Our target is a bacterial VOC family protein: MLGGAQPVAFLAITDVERAKAFYGDVLGLRLISDDPFALVFDLAGVSLRLQKLREFLPHSFTSLGWQVDDATAVIVALRARGVEFERYGFIEQDADGLWTAPGGTRVAWFKDPDGNLLSLTQHAAG

We start from this antibody Fv, each chain numbered sequentially: VH: QITLKESGPTLVKPTQTLTLTCTFSGFSLSFGLFVDSWIRQPPGKALEWLALIVPEDGKSNNPSLKSRLTVTKDTSKNQVVLTMTNMDPVDTATYYCARTTPDGKRSYWGQGTLVTVSS VL: DIQMTQSPSSLSTSVGDRVTITCRASQGVEKFLAWYQQKPGKAPKLLIYEASNLASGVASRFSGSGSGTDFTFTISSLQPEDVATYFCQQHTVNTVTFGQGTKLEIK

Backbone model:
Amino acid sequence: MLGGAQPVAFLAITDVERAKAFYGDVLGLRLISDDPFALVFDLAGVSLRLQKLREFLPHSFTSLGWQVDDATAVIVALRARGVEFERYGFIEQDADGLWTAPGGTRVAWFKDPDGNLLSLTQHAAG
Amino acid sequence: QITLKESGPTLVKPTQTLTLTCTFSGFSLSFGLFVDSWIRQPPGKALEWLALIVPEDGKSNNPSLKSRLTVTKDTSKNQVVLTMTNMDPVDTATYYCARTTPDGKRSYWGQGTLVTVSS
Amino acid sequence: DIQMTQSPSSLSTSVGDRVTITCRASQGVEKFLAWYQQKPGKAPKLLIYEASNLASGVASRFSGSGSGTDFTFTISSLQPEDVATYFCQQHTVNTVTFGQGTKLEIK
């Protein structure tokens, strides 16, 4: 039933201008609209609604991720724009914060200004 | 609510292989990395970490025991399995499984199962 | 292998007293240090994560500090329900090590 429907993604934010700077300027997403309840960005054809909340306690799990062709290059670019990548200790991450799974998939994590956990995934060459 | 339960034999003879299963239940919204661990505690003694497993079969074993330990994950049954070979009476302990978020912010433990190794 | 040494191994003090437990790592563990409370017959309960952050639902009298190799856990005003054994735990470079524990009792 919903398998053919266009999805909408949702995250929470508490500061509109900070979120605009991060998702627009740092991440490079296109702003679609700024209504009283949300900022809306284009997420590769899916609407990303950043809901405007007075307060918000972020979860520990990944809320949104991007599949990328070259995770190292993206990390370097995002660090140059002030993004800090997460280091966890339980897993072996390289100097860029990349964890490589046994199958060759590479993952790095970072947070938006409200603490929403985000990720980059580079799949192993097929 | 996430719950964990250890299951397997409570009595094992020396030299036998112990197989313990950790079954996860409850609704989880995790879309990211989580850490599943096995820990044991001999009666009246300190906790000793045995092994961990993360998504996509990333694994690490306690170096002092690593030749004896195998940890595997069966996502279809929502289970993590510990196998420990060549059991000895000194391995008598309560065995726990635990799930921890990568940042360490949340940690969920099973109730533990006492495994006694004796003839 | 990273060894964690707790001090003291046991402690007996009065309700309302400040309690301090230390944990020393044999090599640097950065911020990847947790403190657990364990009561008899029960699984450990997380109190402090990443050296200094209070876990959800944990009373504010508990705190942690330190980084690298030297860590301190504090109970600002001991309560009767705080009688337990306390463990530090490091989790750096995909290894996990617990301290030997500190048994806390009330006089």

Nothing here has been measured; every structure and every effect on binding is a prediction.

Let's begin with heavy-chain G58→A, in CDR-H2, where the glycine only grazes the target's W99 and P102. In the model, the substitution appears to have no real effect on binding. The alanine does rest against both residues, but one extra methyl group seems to add little. We keep the starting design as the parent sequence, the one each candidate has to beat.

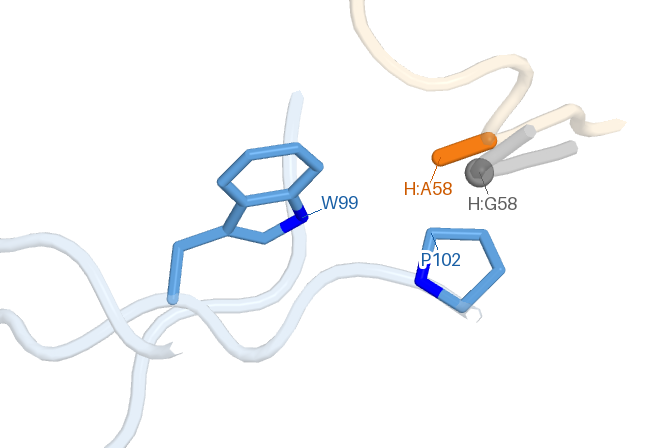
Heavy-chain G58→A, with the old residue in gray, the new one in orange, and target W99 and P102 in blue. Only one of the repeated predictions is pictured each time, with dashes for its possible hydrogen bonds; the description keeps to bonds found in a majority of the models.

The next candidate pairs heavy-chain E56→M, in CDR-H2, with light-chain N94→G, in CDR-L3. The glutamate lies against target A101, and the asparagine skims the target loop from G89 to E92. Under these substitutions, predicted affinity goes up. The methionine reaches target W99 and T105 as well as A101, while the glycine forms a backbone hydrogen bond with target G89. A nonpolar side chain may suit those strands better than a charge, and glycine may let the loops approach, but we can't divide the credit. Both enter the parent sequence.

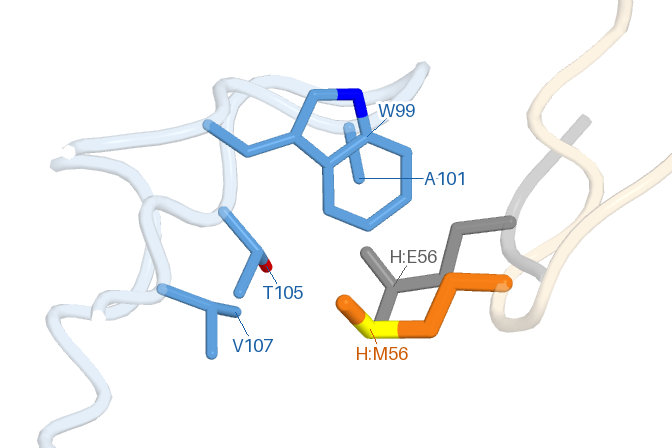
Heavy-chain E56→M beside target W99, A101, T105 and V107.

Now take heavy-chain L33→M, in CDR-H1, where the leucine sits against target W109. The computed verdict is a neutral change. Methionine keeps that contact and adds target F61, yet these similarly sized nonpolar residues seem to serve equally well. Leucine stays.

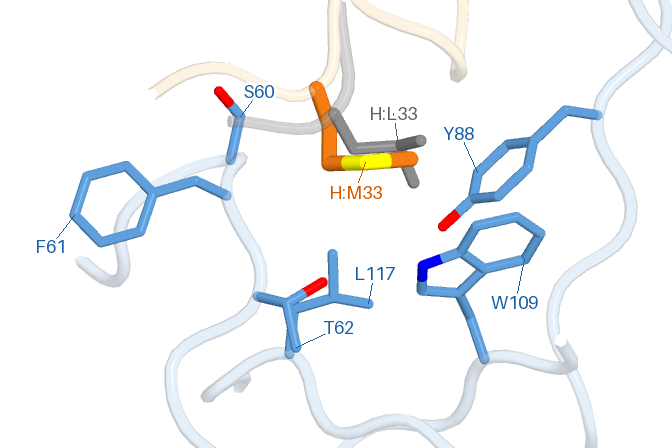
Heavy-chain L33→M among target S60, F61, T62, Y88, W109 and L117.

Over in CDR-H3, heavy-chain P102→L replaces a proline that touches target Y88. In this binder, the substitution boosts predicted binding greatly. Leucine meets both Y88 and I91 of the target, so its longer, branched side chain probably covers a hydrophobic patch that the compact proline ring cannot span. We carry it forward.

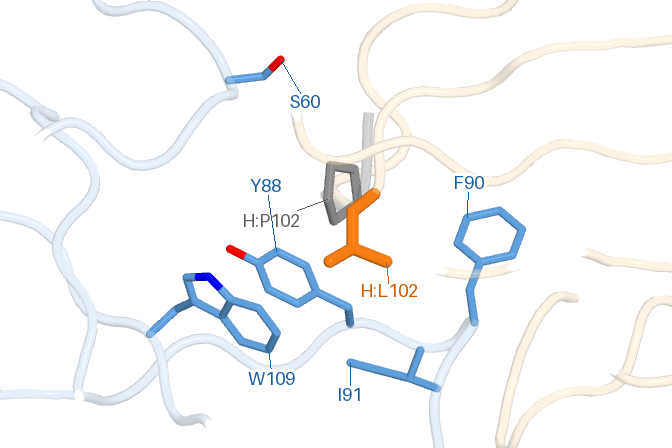
Heavy-chain P102→L with target S60, Y88, F90, I91 and W109.

Next door, the binder is changed by heavy-chain D103→Y, at an aspartate that also leans on target Y88. What follows for predicted binding is severe impairment. The tyrosine touches target S60 as well as Y88, but light-chain G94 loses its backbone hydrogen bond to target G89. Perhaps the bulky ring nudges the target loop out of position. We keep the aspartate.

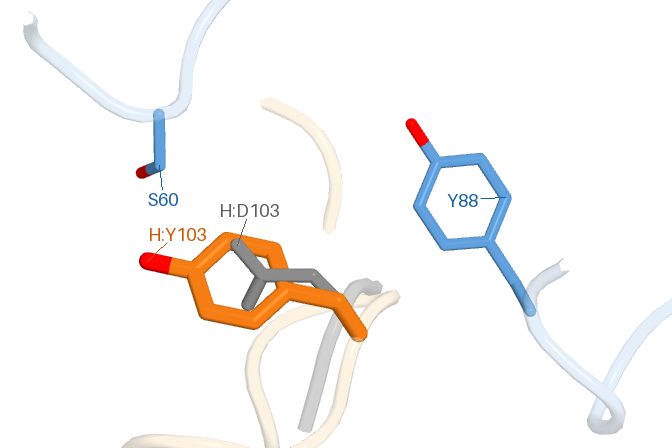
Heavy-chain D103→Y next to target S60 and Y88.

Back in CDR-H1, consider heavy-chain G32→Y, where the glycine just brushes target F61. This appears to impair modelled binding. The tyrosine settles against F61, heavy-chain L52 picks up target F90, and light-chain V93 picks up target E92, but heavy-chain V54 lets go of target W99. Making room for the ring may cost more than the new contacts repay, and the glycine remains.

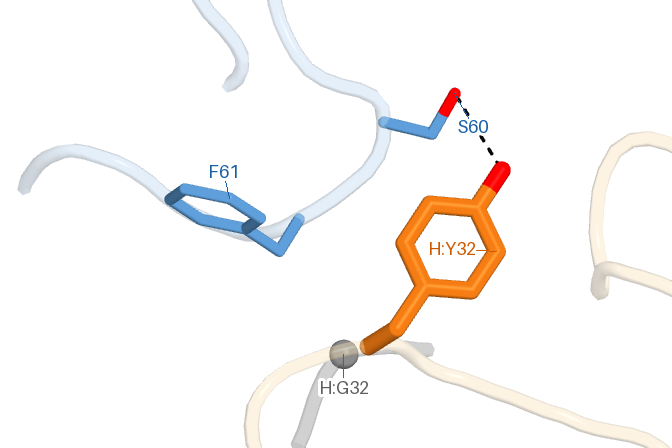
Heavy-chain G32→Y near target S60 and F61.

Turn to CDR-L3 and light-chain V93→R. The valine's backbone is hydrogen-bonded to that of target G89. With arginine, computed affinity rises. The same bond persists, no new contact appears, and light-chain H91 actually loses its backbone bond to target F90, so the contacts don't explain the gain. Arginine joins the parent sequence.

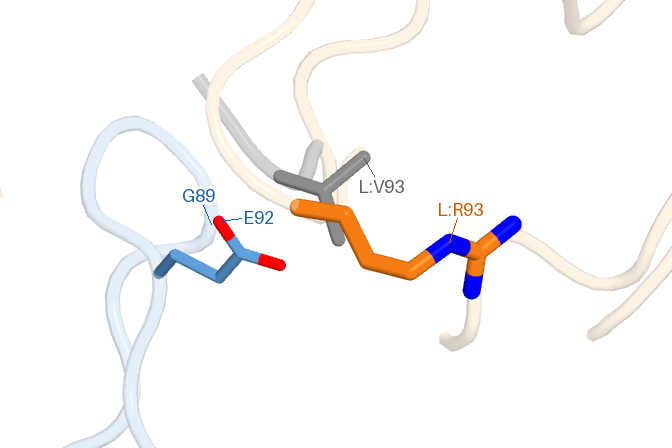
Light-chain V93→R alongside target G89 and E92.

In CDR-L1, light-chain F32→M replaces a ring lying across target R87, Y88 and G89. In sum, the prediction is neutral. Methionine covers the same residues, which suggests that this contact doesn't require an aromatic ring. The parent sequence keeps phenylalanine.

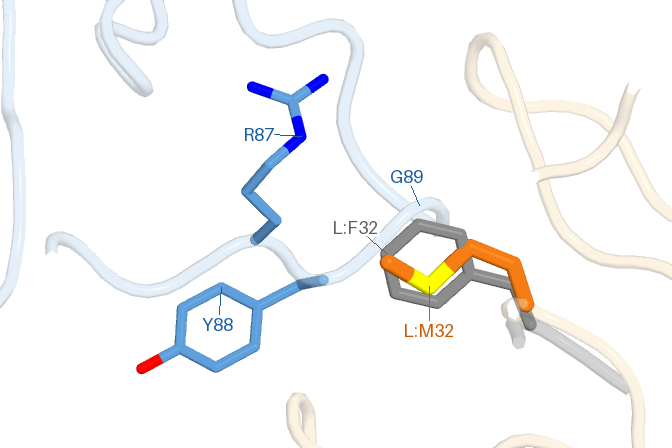
Light-chain F32→M against target R87, Y88 and G89.

What about light-chain R93→Y, where the arginine holds target G89 through its backbone? In this binder, the substitution does not appreciably alter predicted binding. Tyrosine makes the same bond, so positive charge is unlikely to explain arginine's advantage over valine. Both replacements are longer, have polar tips and lack valine's branch beside the backbone, any of which might matter. We stay with arginine.

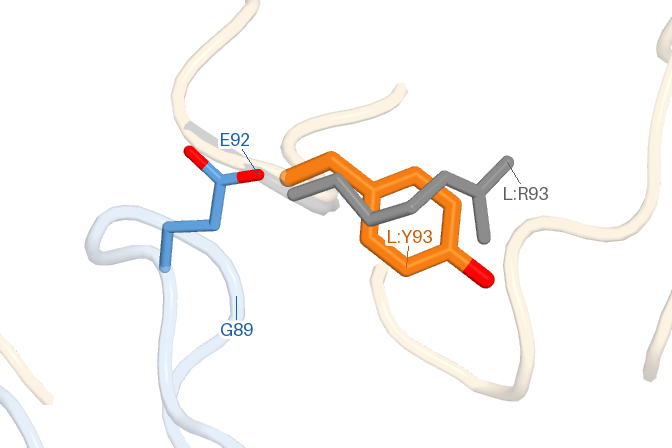
Light-chain R93→Y with target G89 and E92.

Now the binder takes heavy-chain V35→A together with light-chain F32→I. The valine touches target F90, and the phenylalanine spans target R87 to G89. What follows for modelled binding is no net effect. Alanine still reaches F90, but isoleucine only skims Y88 and G89, and light-chain R93 and G94 both lose their bonds to G89. Meanwhile, heavy-chain L102 gains a backbone bond to target G89 and a contact with F90, and heavy-chain L33 meets target Y88. The heavy chain seems to make up what the light chain gives away. Neither substitution is kept.

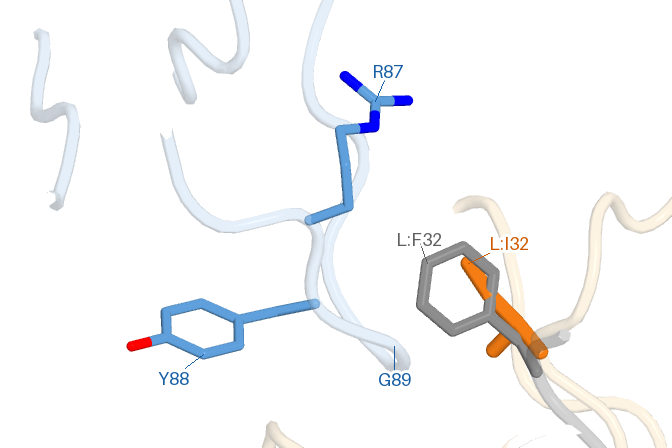
Light-chain F32→I beside target R87, Y88 and G89.

Heavy-chain S30→Q changes a CDR-H1 serine with no lasting hold on the target. It appears to leave predicted binding where it is. Glutamine finds no stable partner either, probably because the position lies too far from the target, so serine stays.

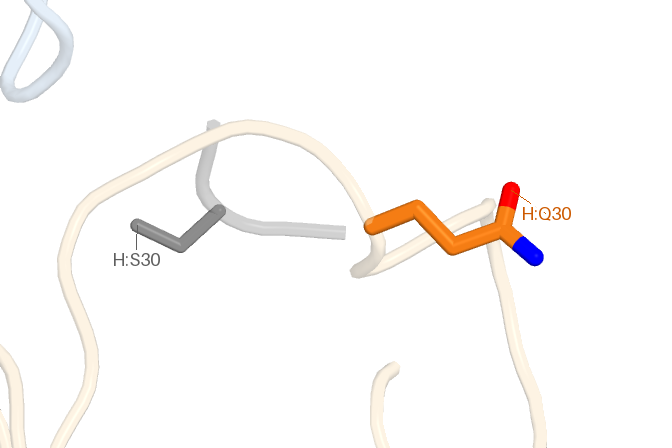
Heavy-chain S30→Q, with the old binder overlaid on the new pose and no target residue near enough to draw.

We return to CDR-H2 for heavy-chain M56→F, where methionine lies on target W99, A101 and T105. Under this substitution, expected affinity holds steady. The ring keeps W99 and A101 and trades T105 for V107, so this surface seems to accept more than one hydrophobic shape. We retain methionine.

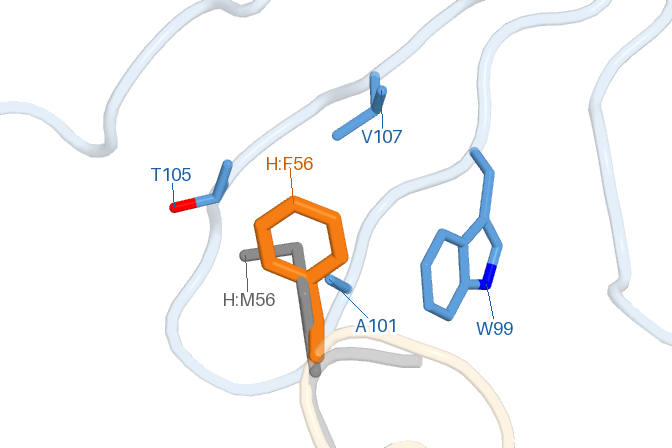
Heavy-chain M56→F facing target W99, A101, T105 and V107.

Another candidate combines heavy-chain F31→T with light-chain T92→Y. The phenylalanine, in CDR-H1, rests on target F61, and the threonine, in CDR-L3, grazes target G89. The predicted balance is a neutral change. The F61 contact disappears, the tyrosine still only grazes G89, and light-chain R93 gains a salt bridge with target E92. Loss and gain may cancel, or both may be minor. The parent sequence is unchanged.

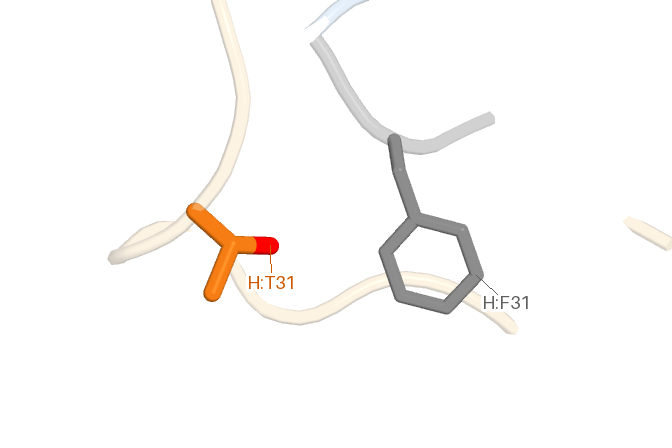
Heavy-chain F31→T, with the old binder superimposed on the new pose and no target residue in drawing range.

Here is a single substitution, heavy-chain F31→M, again removing the ring that touches target F61. It makes no clear difference to computed binding. Methionine has no persistent contact with the target, which suggests that the ring's contact contributes little. Phenylalanine stays in place.

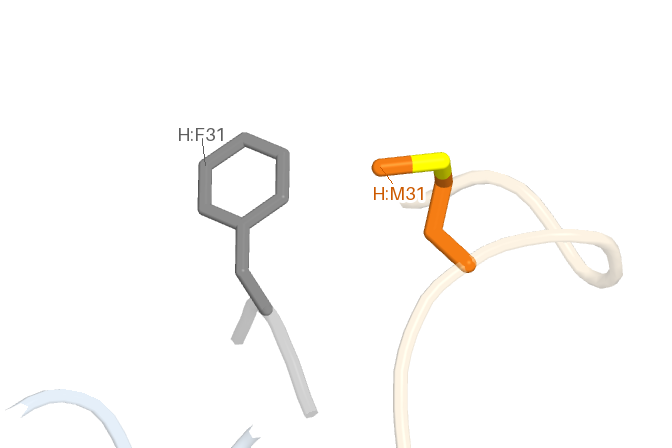
Heavy-chain F31→M, with the old binder laid over the new pose and no target residue close enough to show.

Now the binder is changed by heavy-chain F31→W and heavy-chain P55→T. The phenylalanine sits on target F61, while the CDR-H2 proline lightly touches target W99. What follows is impairment of predicted binding. Tryptophan hardly reaches F61 and threonine makes no lasting contact, although heavy-chain M56 gains target V107. The larger ring may fit poorly, or proline may help shape its loop; this candidate can't tell us which. We take neither.

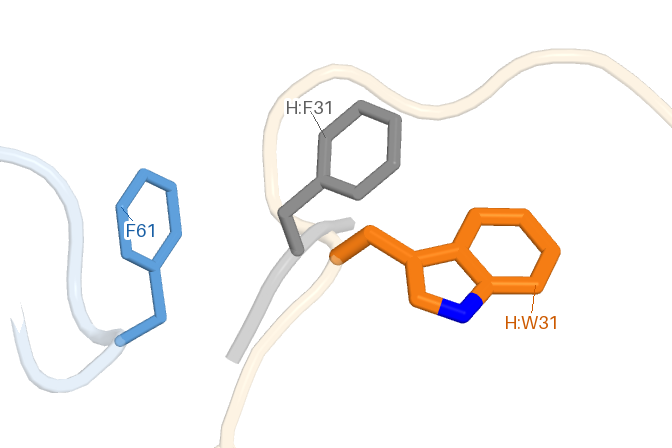
Heavy-chain F31→W near target F61.

The best design overall carries heavy-chain E56→M and P102→L with light-chain V93→R and N94→G. It is predicted to bind far better than the start, and its interface is modelled with confidence.

Here is its sequence: VH: QITLKESGPTLVKPTQTLTLTCTFSGFSLSFGLFVDSWIRQPPGKALEWLALIVPMDGKSNNPSLKSRLTVTKDTSKNQVVLTMTNMDPVDTATYYCARTTLDGKRSYWGQGTLVTVSS VL: DIQMTQSPSSLSTSVGDRVTITCRASQGVEKFLAWYQQKPGKAPKLLIYEASNLASGVASRFSGSGSGTDFTFTISSLQPEDVATYFCQQHTRGTVTFGQGTKLEIK

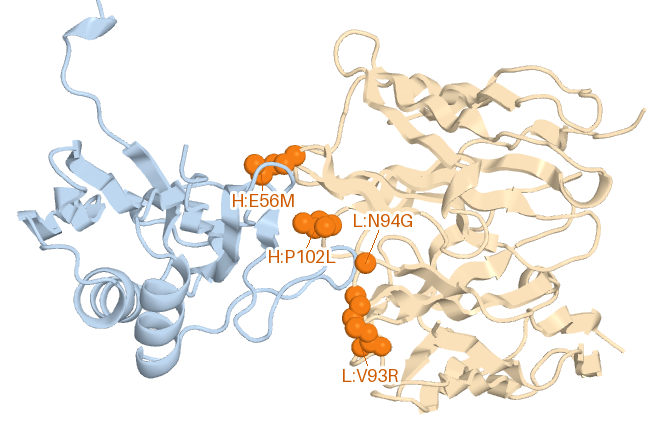
The whole final complex, with the target pale blue, the binder pale orange, and side chains that differ from the start as orange spheres.

So what does this target want? The predictions favor nonpolar cover for its R87 to E92 loop and the nearby strands. The clearest case is leucine at heavy-chain 102, spanning target Y88 and I91. Heavy-chain V35 and T100 and light-chain H91 and V96 surround target F90, heavy-chain V54 bridges target I91 and W99, and light-chain E30 pairs with target R87. There is some latitude in shape: methionine or phenylalanine serves at heavy-chain 56 and light-chain 32, and leucine or methionine at heavy-chain 33.

At target G89, the favored design binds through its backbone, with arginine or tyrosine preferred over valine at light-chain 93. Glycine sits at light-chain 94, though we only see it arrive as half of a pair.

The predictions argue against tyrosine in place of the small residues at heavy-chain 32 and 103, and against combining tryptophan at heavy-chain 31 with threonine at 55. Touching more of the target is not enough, so when you add bulk, check what the rest of the interface gives up.